# Reading the Surface of FliS, Mutation by Mutation

The surface this minibinder covers is mostly helical, with leucines and other nonpolar side chains bordered by polar and charged ones. It belongs to FliS, a flagellar secretion chaperone from Bacillota, and the 81-residue binder lies against it with its second and third helices. The structures here are computed, so every effect on binding is a prediction, not a measurement.

Target sequence: MRGNPYQQYKNTQIQTASQERLLIMLYEGAIKFTNQGKLAFEEEKYDNANELIKRAQDIVNELMISLDFNSGEVAGNLFALYEYIYHQLVQANIKKDTSILDEVTGLLTSLKETWVQALTSTKMQSKGEMGV

Starting binder: FEEFLEEVRESGDDESYRRIRGAYLMYLVIEQFIEKVAESSDDDEETEAIIKSLEKKLAEQGKVLAELIEEYRRKKAEEQQ

The predicted pose of the binder on its target:
Amino acid sequence: MRGNPYQQYKNTQIQTASQERLLIMLYEGAIKFTNQGKLAFEEEKYDNANELIKRAQDIVNELMISLDFNSGEVAGNLFALYEYIYHQLVQANIKKDTSILDEVTGLLTSLKETWVQALTSTKMQSKGEMGV
Amino acid sequence: FEEFLEEVRESGDDESYRRIRGAYLMYLVIEQFIEKVAESSDDDEETEAIIKSLEKKLAEQGKVLAELIEEYRRKKAEEQQ
Repeated sequence: MRGNPYQQYKNTQIQTASQERLLIMLYEGAIKFTNQGKLAFEEEKYDNANELIKRAQDIVNELMISLDFNSGEVAGNLFALYEYIYHQLVQANIKKDTSILDEVTGLLTSLKETWVQALTSTKMQSKGEMGV
Repeated sequence: FEEFLEEVRESGDDESYRRIRGAYLMYLVIEQFIEKVAESSDDDEETEAIIKSLEKKLAEQGKVLAELIEEYRRKKAEEQQ
């Protein structure tokens, strides 16, 4: 299979995972790369930090591309929030400012936790009604 | 609230604008998730616990938003003295 690393990441998760599980793993990946970039900044390894933060940016782009705008107003608000996060990742890289990375990690963690809680409820409701 | 966000944008304080808008978007997203859970689930004890947990997240985000707004307002009040 030829594709970008994020497509291969998705394919690795096909076994039993639902689309919701894949989404959570994207958040976890973005958080991981953002934290690794922060550590690299603190070690003054700026080329390494830049690459790690760009990997987080790529994941945020994937989150934006994956949005289903037929799901209502929440998709529009999520898109705008992802745009803000992407902008902050770019700014952290330019300014070498780890406090911006802390803000990004907080937002991504809050989003992940919100999805996990909501998906617990919808998993119980979705099994027979959605035909999946 | 969009009128308030436009006021902050027009003030020229781009940092406050972006931070307040980001916090507001997160608040709206949590609120919309609560609505989706309430629409897609039965009224049982598990669903009520999930909604209460999300309402706690909403309140915490509301405090973050309020703190950012107070910082902006305090700054503007000092400028007008």

Each trial mutates the binder and is compared with the best design so far, initially the starting sequence.

## Trial 1: L28P

Q: What does proline do in the middle of helix 2?

A: L28P is predicted to weaken binding sharply. The leucine rests against target N77, which proline only grazes. Binder F33 also loses target V74, and binder I50 loses target T120. Proline lacks a backbone NH for helical hydrogen bonding, so these distant losses may reflect a distorted helix.

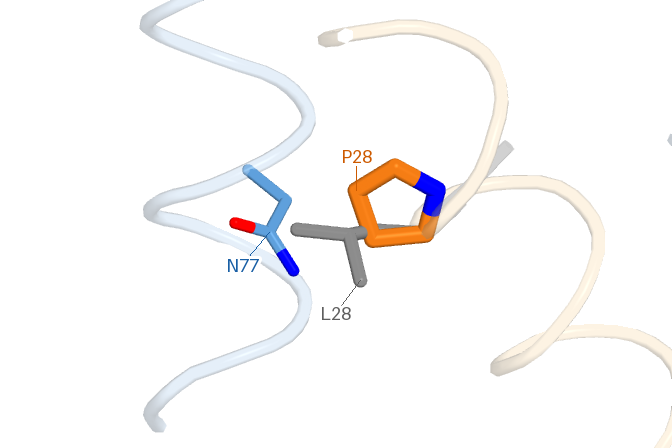
L28P beside target N77, with the old side chain in gray, the new one in orange and the target's residues in blue. These views use one predicted model apiece and draw its polar contacts as dashes; a bond that most other predictions lack is treated as absent in the text.

## Trial 2: R18K

Q: Can lysine stand in for arginine early in helix 2?

A: R18K is predicted to be neutral. Arginine lies against target Y84 and H87, while lysine keeps only Y84. The H87 contact appears dispensable.

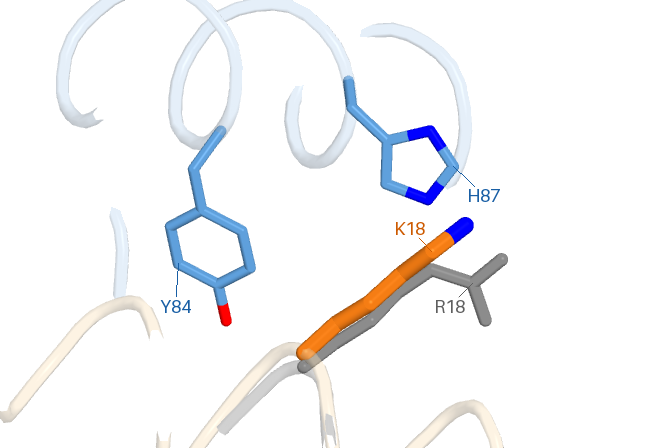
R18K with target Y84 and H87.

## Trial 3: R18V+S41Y+D42M

Q: What if valine at 18 comes with two bulkier loop residues?

A: R18V+S41Y+D42M is expected to hurt. Valine keeps target Y84 but not H87. Tyrosine gives up the serine's faint touch on target S121, while methionine reaches target Q125, where aspartate had no stable partner. The loss cannot be assigned to any one mutation.

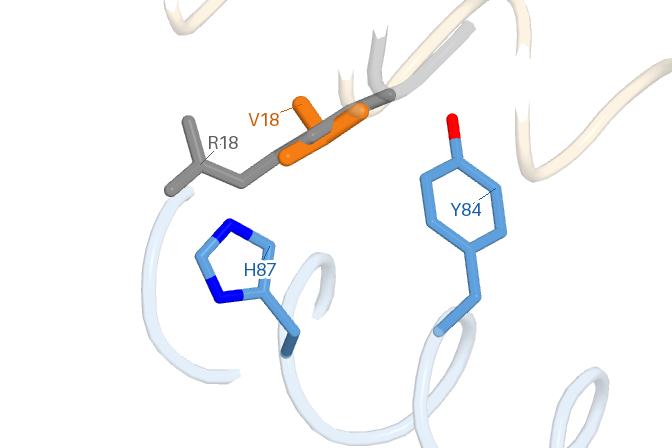
R18V with target Y84 and H87.

## Trial 4: I50L

Q: Are isoleucine and leucine interchangeable at this spot in helix 3?

A: I50L gives a predicted loss. Isoleucine sits against target Q117, T120 and S121, and leucine no longer meets T120. The two are equal in size but branch differently, so shape may matter here.

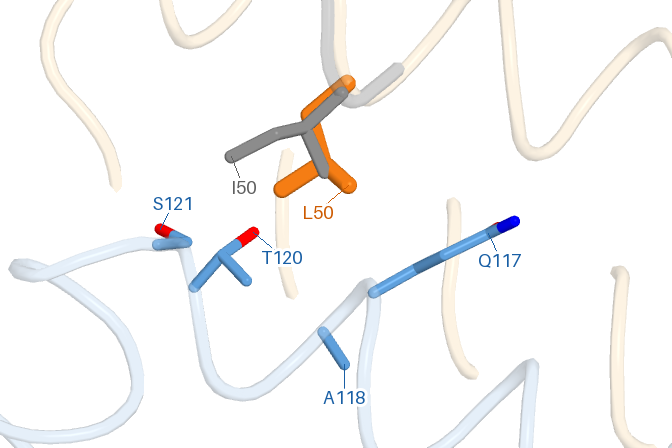
I50L with target Q117, A118, T120 and S121.

## Trial 5: L28I+S41D+L54F

Q: How do two hydrophobic swaps and an acidic loop residue fare together?

A: L28I+S41D+L54F is predicted to be deleterious. Phenylalanine keeps the leucine's contacts with target T114 and Q117 and adds A118. However, I28 only brushes target N77, D41 drifts from target S121, and binder I50 loses target T120. An added contact does not guarantee a better design.

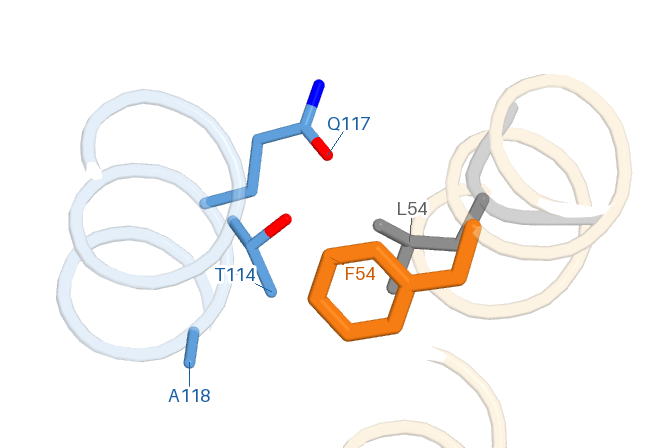
L54F with target T114, Q117 and A118.

## Trial 6: I50M

Q: What about flexible methionine at position 50?

A: I50M is predicted to weaken binding. Like leucine, it retains target Q117 and S121 but misses T120. Both replacements extend farther from the backbone than isoleucine and may fit less comfortably, though the contacts do not establish that.

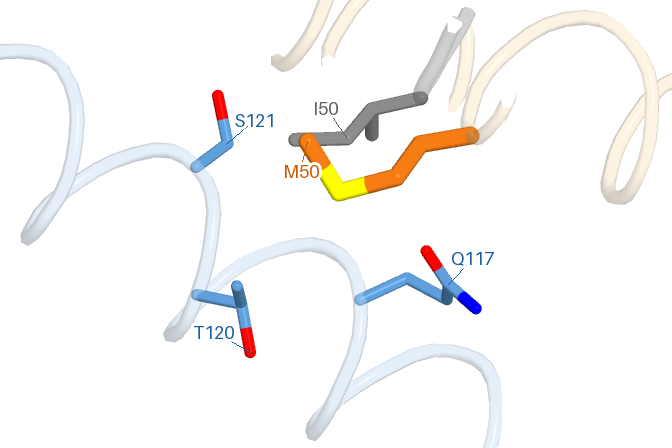
I50M with target Q117, T120 and S121.

## Trial 7: M26V+E46Y+S53Y

Q: What follows from a shorter side chain at 26 and two tyrosines in helix 3?

A: M26V+E46Y+S53Y brings a large predicted loss, with no reliable bound arrangement. Originally, M26 nestles against target L81, L107, S110 and L111, S53 hydrogen-bonds to target Q117, and E46 has no lasting partner. Valine may underfill the hydrophobic patch, or a tyrosine may crowd the interface.

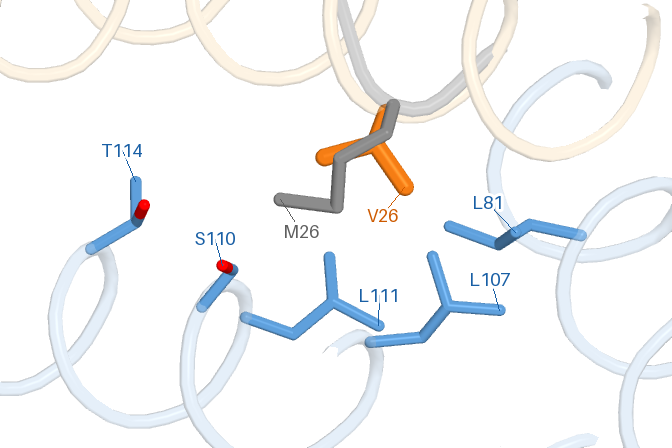
M26V with target L81, L107, S110, L111 and T114.

## Trial 8: R21L

Q: How does leucine in place of this helix 2 arginine fare?

A: R21L is expected to hurt badly, leaving the binder's placement uncertain. The arginine only skims target A80, so its interface contacts do not explain the result. Its charge might support the binder's own fold.

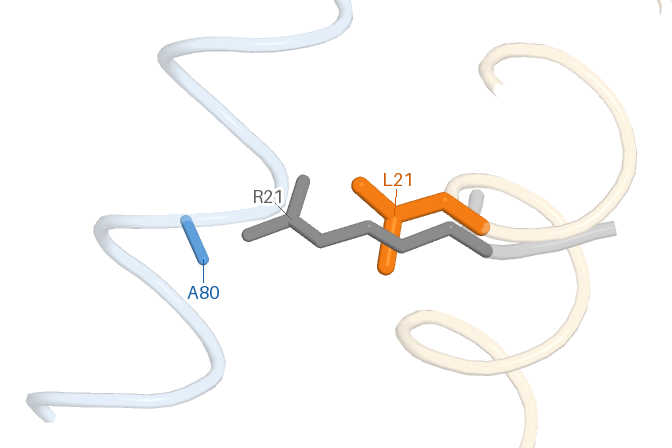
R21L beside target A80.

## Trial 9: R18L+L25F+F33M

Q: What happens with three hydrophobic replacements along helix 2?

A: R18L+L25F+F33M is predicted to be strongly deleterious, and no convincing complex emerges. Before the change, R18 meets target Y84 and H87, L25 covers target N77, A80 and L81, and F33 lies against target V74, T114, W115 and A118. Adding a ring at 25 or removing one at 33 could spoil the fit, but neither is tested alone.

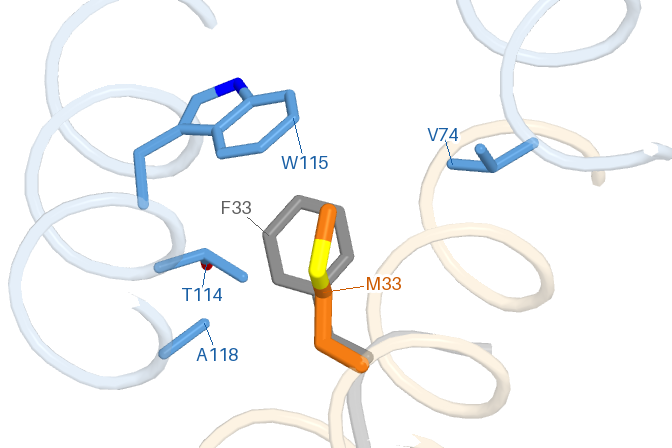
F33M with target V74, T114, W115 and A118.

## Trial 10: M26Q

Q: Can a polar side chain of similar length replace M26?

A: M26Q produces a large predicted loss. Glutamine keeps target L81 and hydrogen-bonds to S110, but gives up methionine's packing with L107, S110 and L111. One hydrogen bond probably cannot repay the cost of placing an amide among leucines.

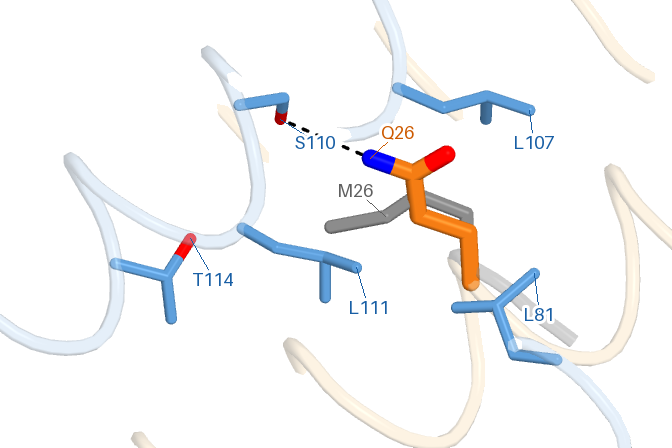
M26Q with target L81, L107, S110, L111 and T114.

## Trial 11: V29E

Q: What does a negative charge do one helical turn farther along?

A: V29E is predicted to weaken binding severely. Valine fits against target N77 and L78, whereas the glutamate variant has no dependable pose. Burying a carboxylate means stripping away its water, a likely penalty on this nonpolar patch.

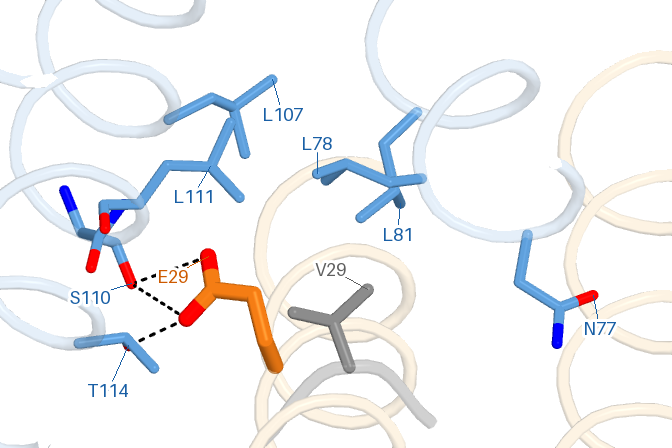
V29E with target N77, L78, L81, L107, S110, L111 and T114.

## Trial 12: L28H+V29K+S41T

Q: And a positive charge at 29, with two other mutations?

A: L28H+V29K+S41T is expected to hurt greatly, again without a trustworthy pose. It replaces the residues touching target N77 and L78, plus the serine near target S121. The result fits the idea that position 29 rejects either charge, although the other mutations may contribute.

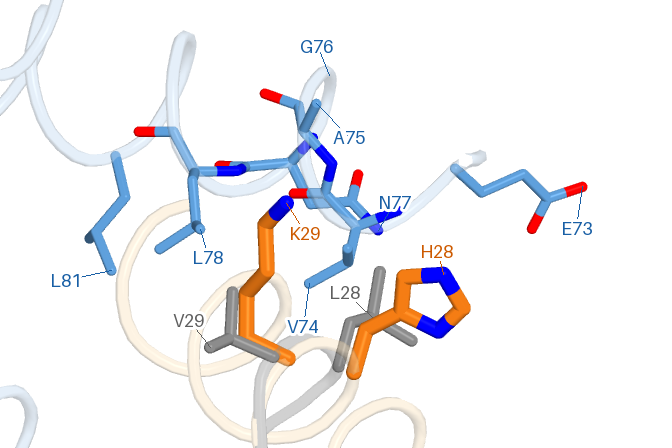
V29K and L28H, laid onto the earlier design's pose, near target V74, N77, L78 and L81.

## Trial 13: S40E

Q: What does glutamate do at the end of helix 2?

A: S40E is a predicted gain and becomes the best design so far. Serine only grazes target T122, and glutamate lightly touches both T122 and Q125. Such faint contacts explain little; glutamate's greater preference for helices may contribute.

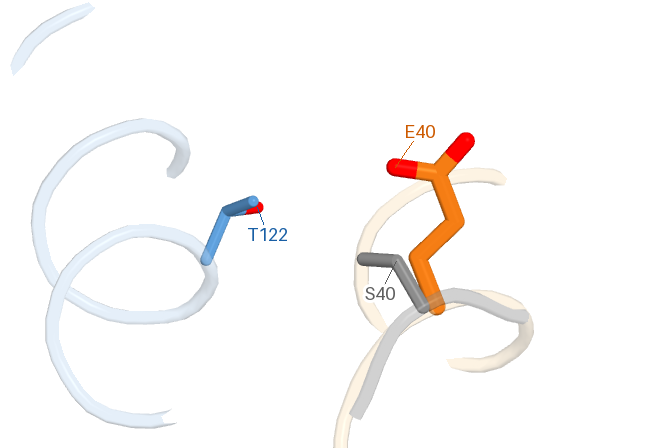
S40E beside target T122.

## Trial 14: A23H+M26L+V29I

Q: With E40 in place, how does a histidine plus two nonpolar swaps fare?

A: A23H+M26L+V29I is predicted to strengthen binding, and all three mutations carry forward. Where alanine had no steady partner, H23 hydrogen-bonds to target E103 and leans on L107. L26 preserves methionine's contacts, and I29 adds target L81 and L111 to valine's N77 and L78.

Binder R19 also gains target Y84 and a salt bridge with E103, while binder L28 loses target N77. Fuller hydrophobic packing with polar pairing alongside is a plausible explanation, but the credit belongs to the set.

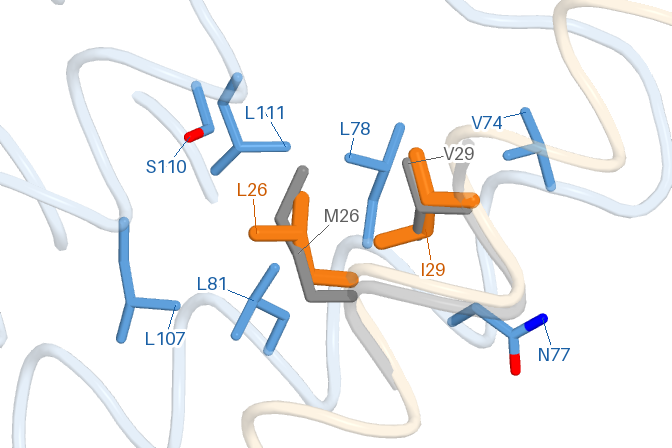
M26L and V29I with target N77, L78, L81, L107, S110 and L111.

## Trial 15: I50A

Q: What if position 50 shrinks to alanine?

A: I50A is predicted to be neutral and is not kept. Alanine loses target T120 and scarcely reaches Q117 and S121, while binder S53 settles against Q117. Losing T120 is therefore not always costly. Leucine and methionine may have suffered from awkward shapes, though they were tried in an earlier design.

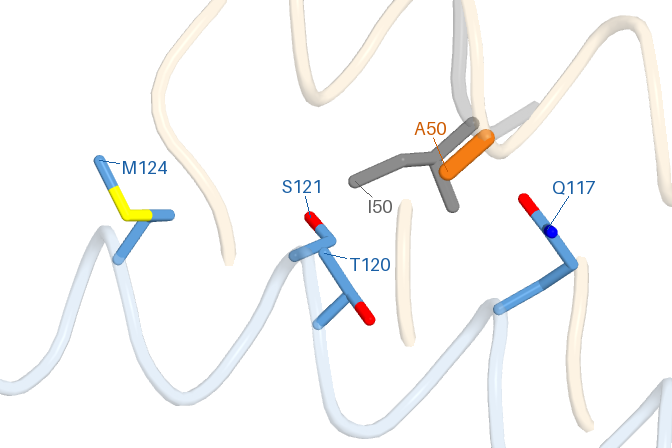
I50A with target Q117, T120, S121 and M124.

## Trial 16: F1M

Q: What does changing the binder's first residue do?

A: F1M is expected to help and joins the best design so far. Neither side chain makes lasting contact with the target, and elsewhere binder E46 loses its contact with target M124. The contacts do not account for this gain.

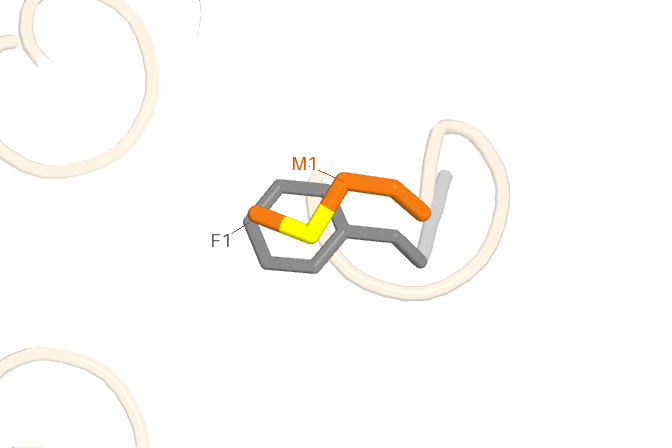
F1M, with no target residue close enough to be drawn.

## Trial 17: R19V

Q: How does valine compare with arginine at position 19?

A: R19V leaves predicted binding about the same, so arginine stays. Its packing on target Y84 and salt bridge with E103 give way to glancing contacts with Y84, Q88 and E103. The bridge seems to add little, perhaps because water competes for both charges.

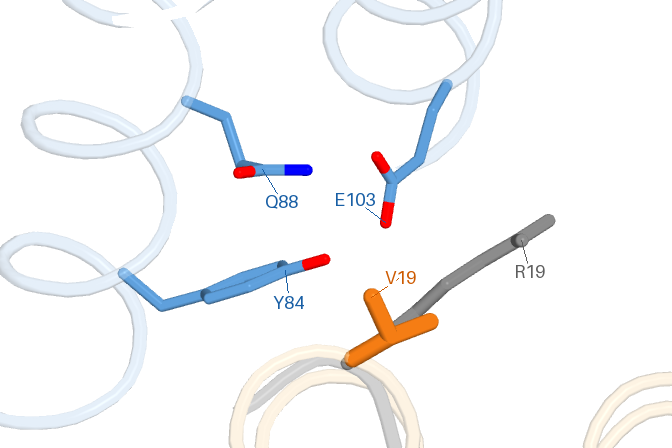
R19V with target Y84, Q88 and E103.

## Trial 18: R18D

Q: What does reversing the charge at position 18 do?

A: R18D is predicted to be neutral and is not adopted. Aspartate keeps target Y84 and drops H87, just as lysine did. Neither positive charge nor a long reach appears necessary here.

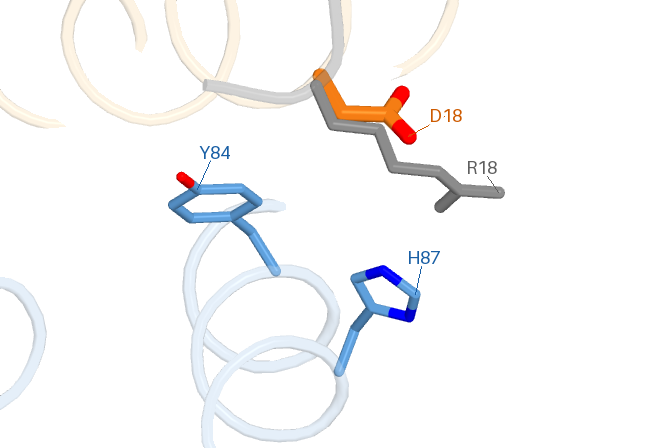
R18D with target Y84 and H87.

## Trial 19: G22P+K36P+L54M

Q: What comes of two prolines in helix 2 and a methionine in helix 3?

A: G22P+K36P+L54M leads to a large predicted loss. P22 presses on target Y84, which glycine only skimmed. P36 forfeits lysine's packing with target M124 and M130 and its salt bridge to E129, while M54 keeps target Q117 but loses T114.

Binder I29 gains target V74, but binder R18 and R19 leave target Y84, and R19's bridge to target E103 breaks. Helix distortion is a likely cause, though the mutations are not separated.

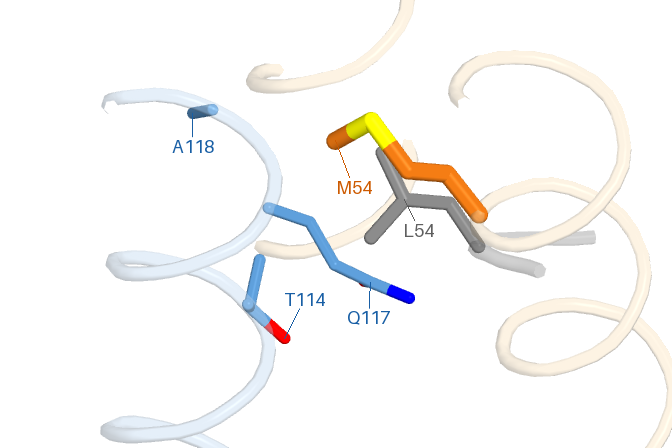
L54M with target T114, Q117 and A118.

## What FliS wants from a binder

The best design overall carries F1M+A23H+M26L+V29I+S40E. It is predicted to bind far better than the start, with a confidently modelled interface.

Final binder: MEEFLEEVRESGDDESYRRIRGHYLLYLIIEQFIEKVAEESDDDEETEAIIKSLEKKLAEQGKVLAELIEEYRRKKAEEQQ

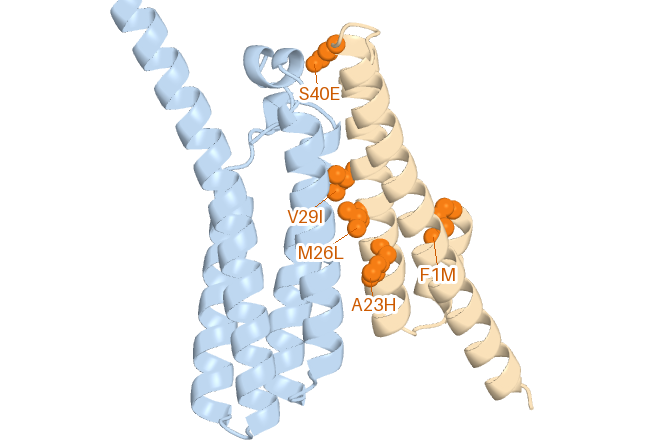
The final complex, with the target in pale blue, the binder in pale orange and the side chains that differ from the start as orange spheres.

The predictions favor a hydrophobic stripe along helix 2. Binder L25, L26 and I29 cover the patch around target L78, L81, L107 and L111, and the evidence for nonpolar side chains is clearest at 26 and 29. Binder F33 and V37 extend the stripe toward target W115, A118 and M124. On helix 3, L54 meets target T114 and Q117, while position 50 accepts isoleucine or alanine.

Polar residues border this core. Binder H23 and Q32 hydrogen-bond to target E103 and N77, and binder E15, K36 and K57 form salt bridges with target K95, E129 and E113, respectively, though none is tested alone. Positions 18 and 19 tolerate quite different chemistry. M1, R21 and E40 are favored for reasons the contacts leave unclear, with E40 even sitting near the like-charged target E129.

The predictions argue against proline within helix 2, glutamine at 26, charge at 29, leucine at 21, and leucine or methionine at 50.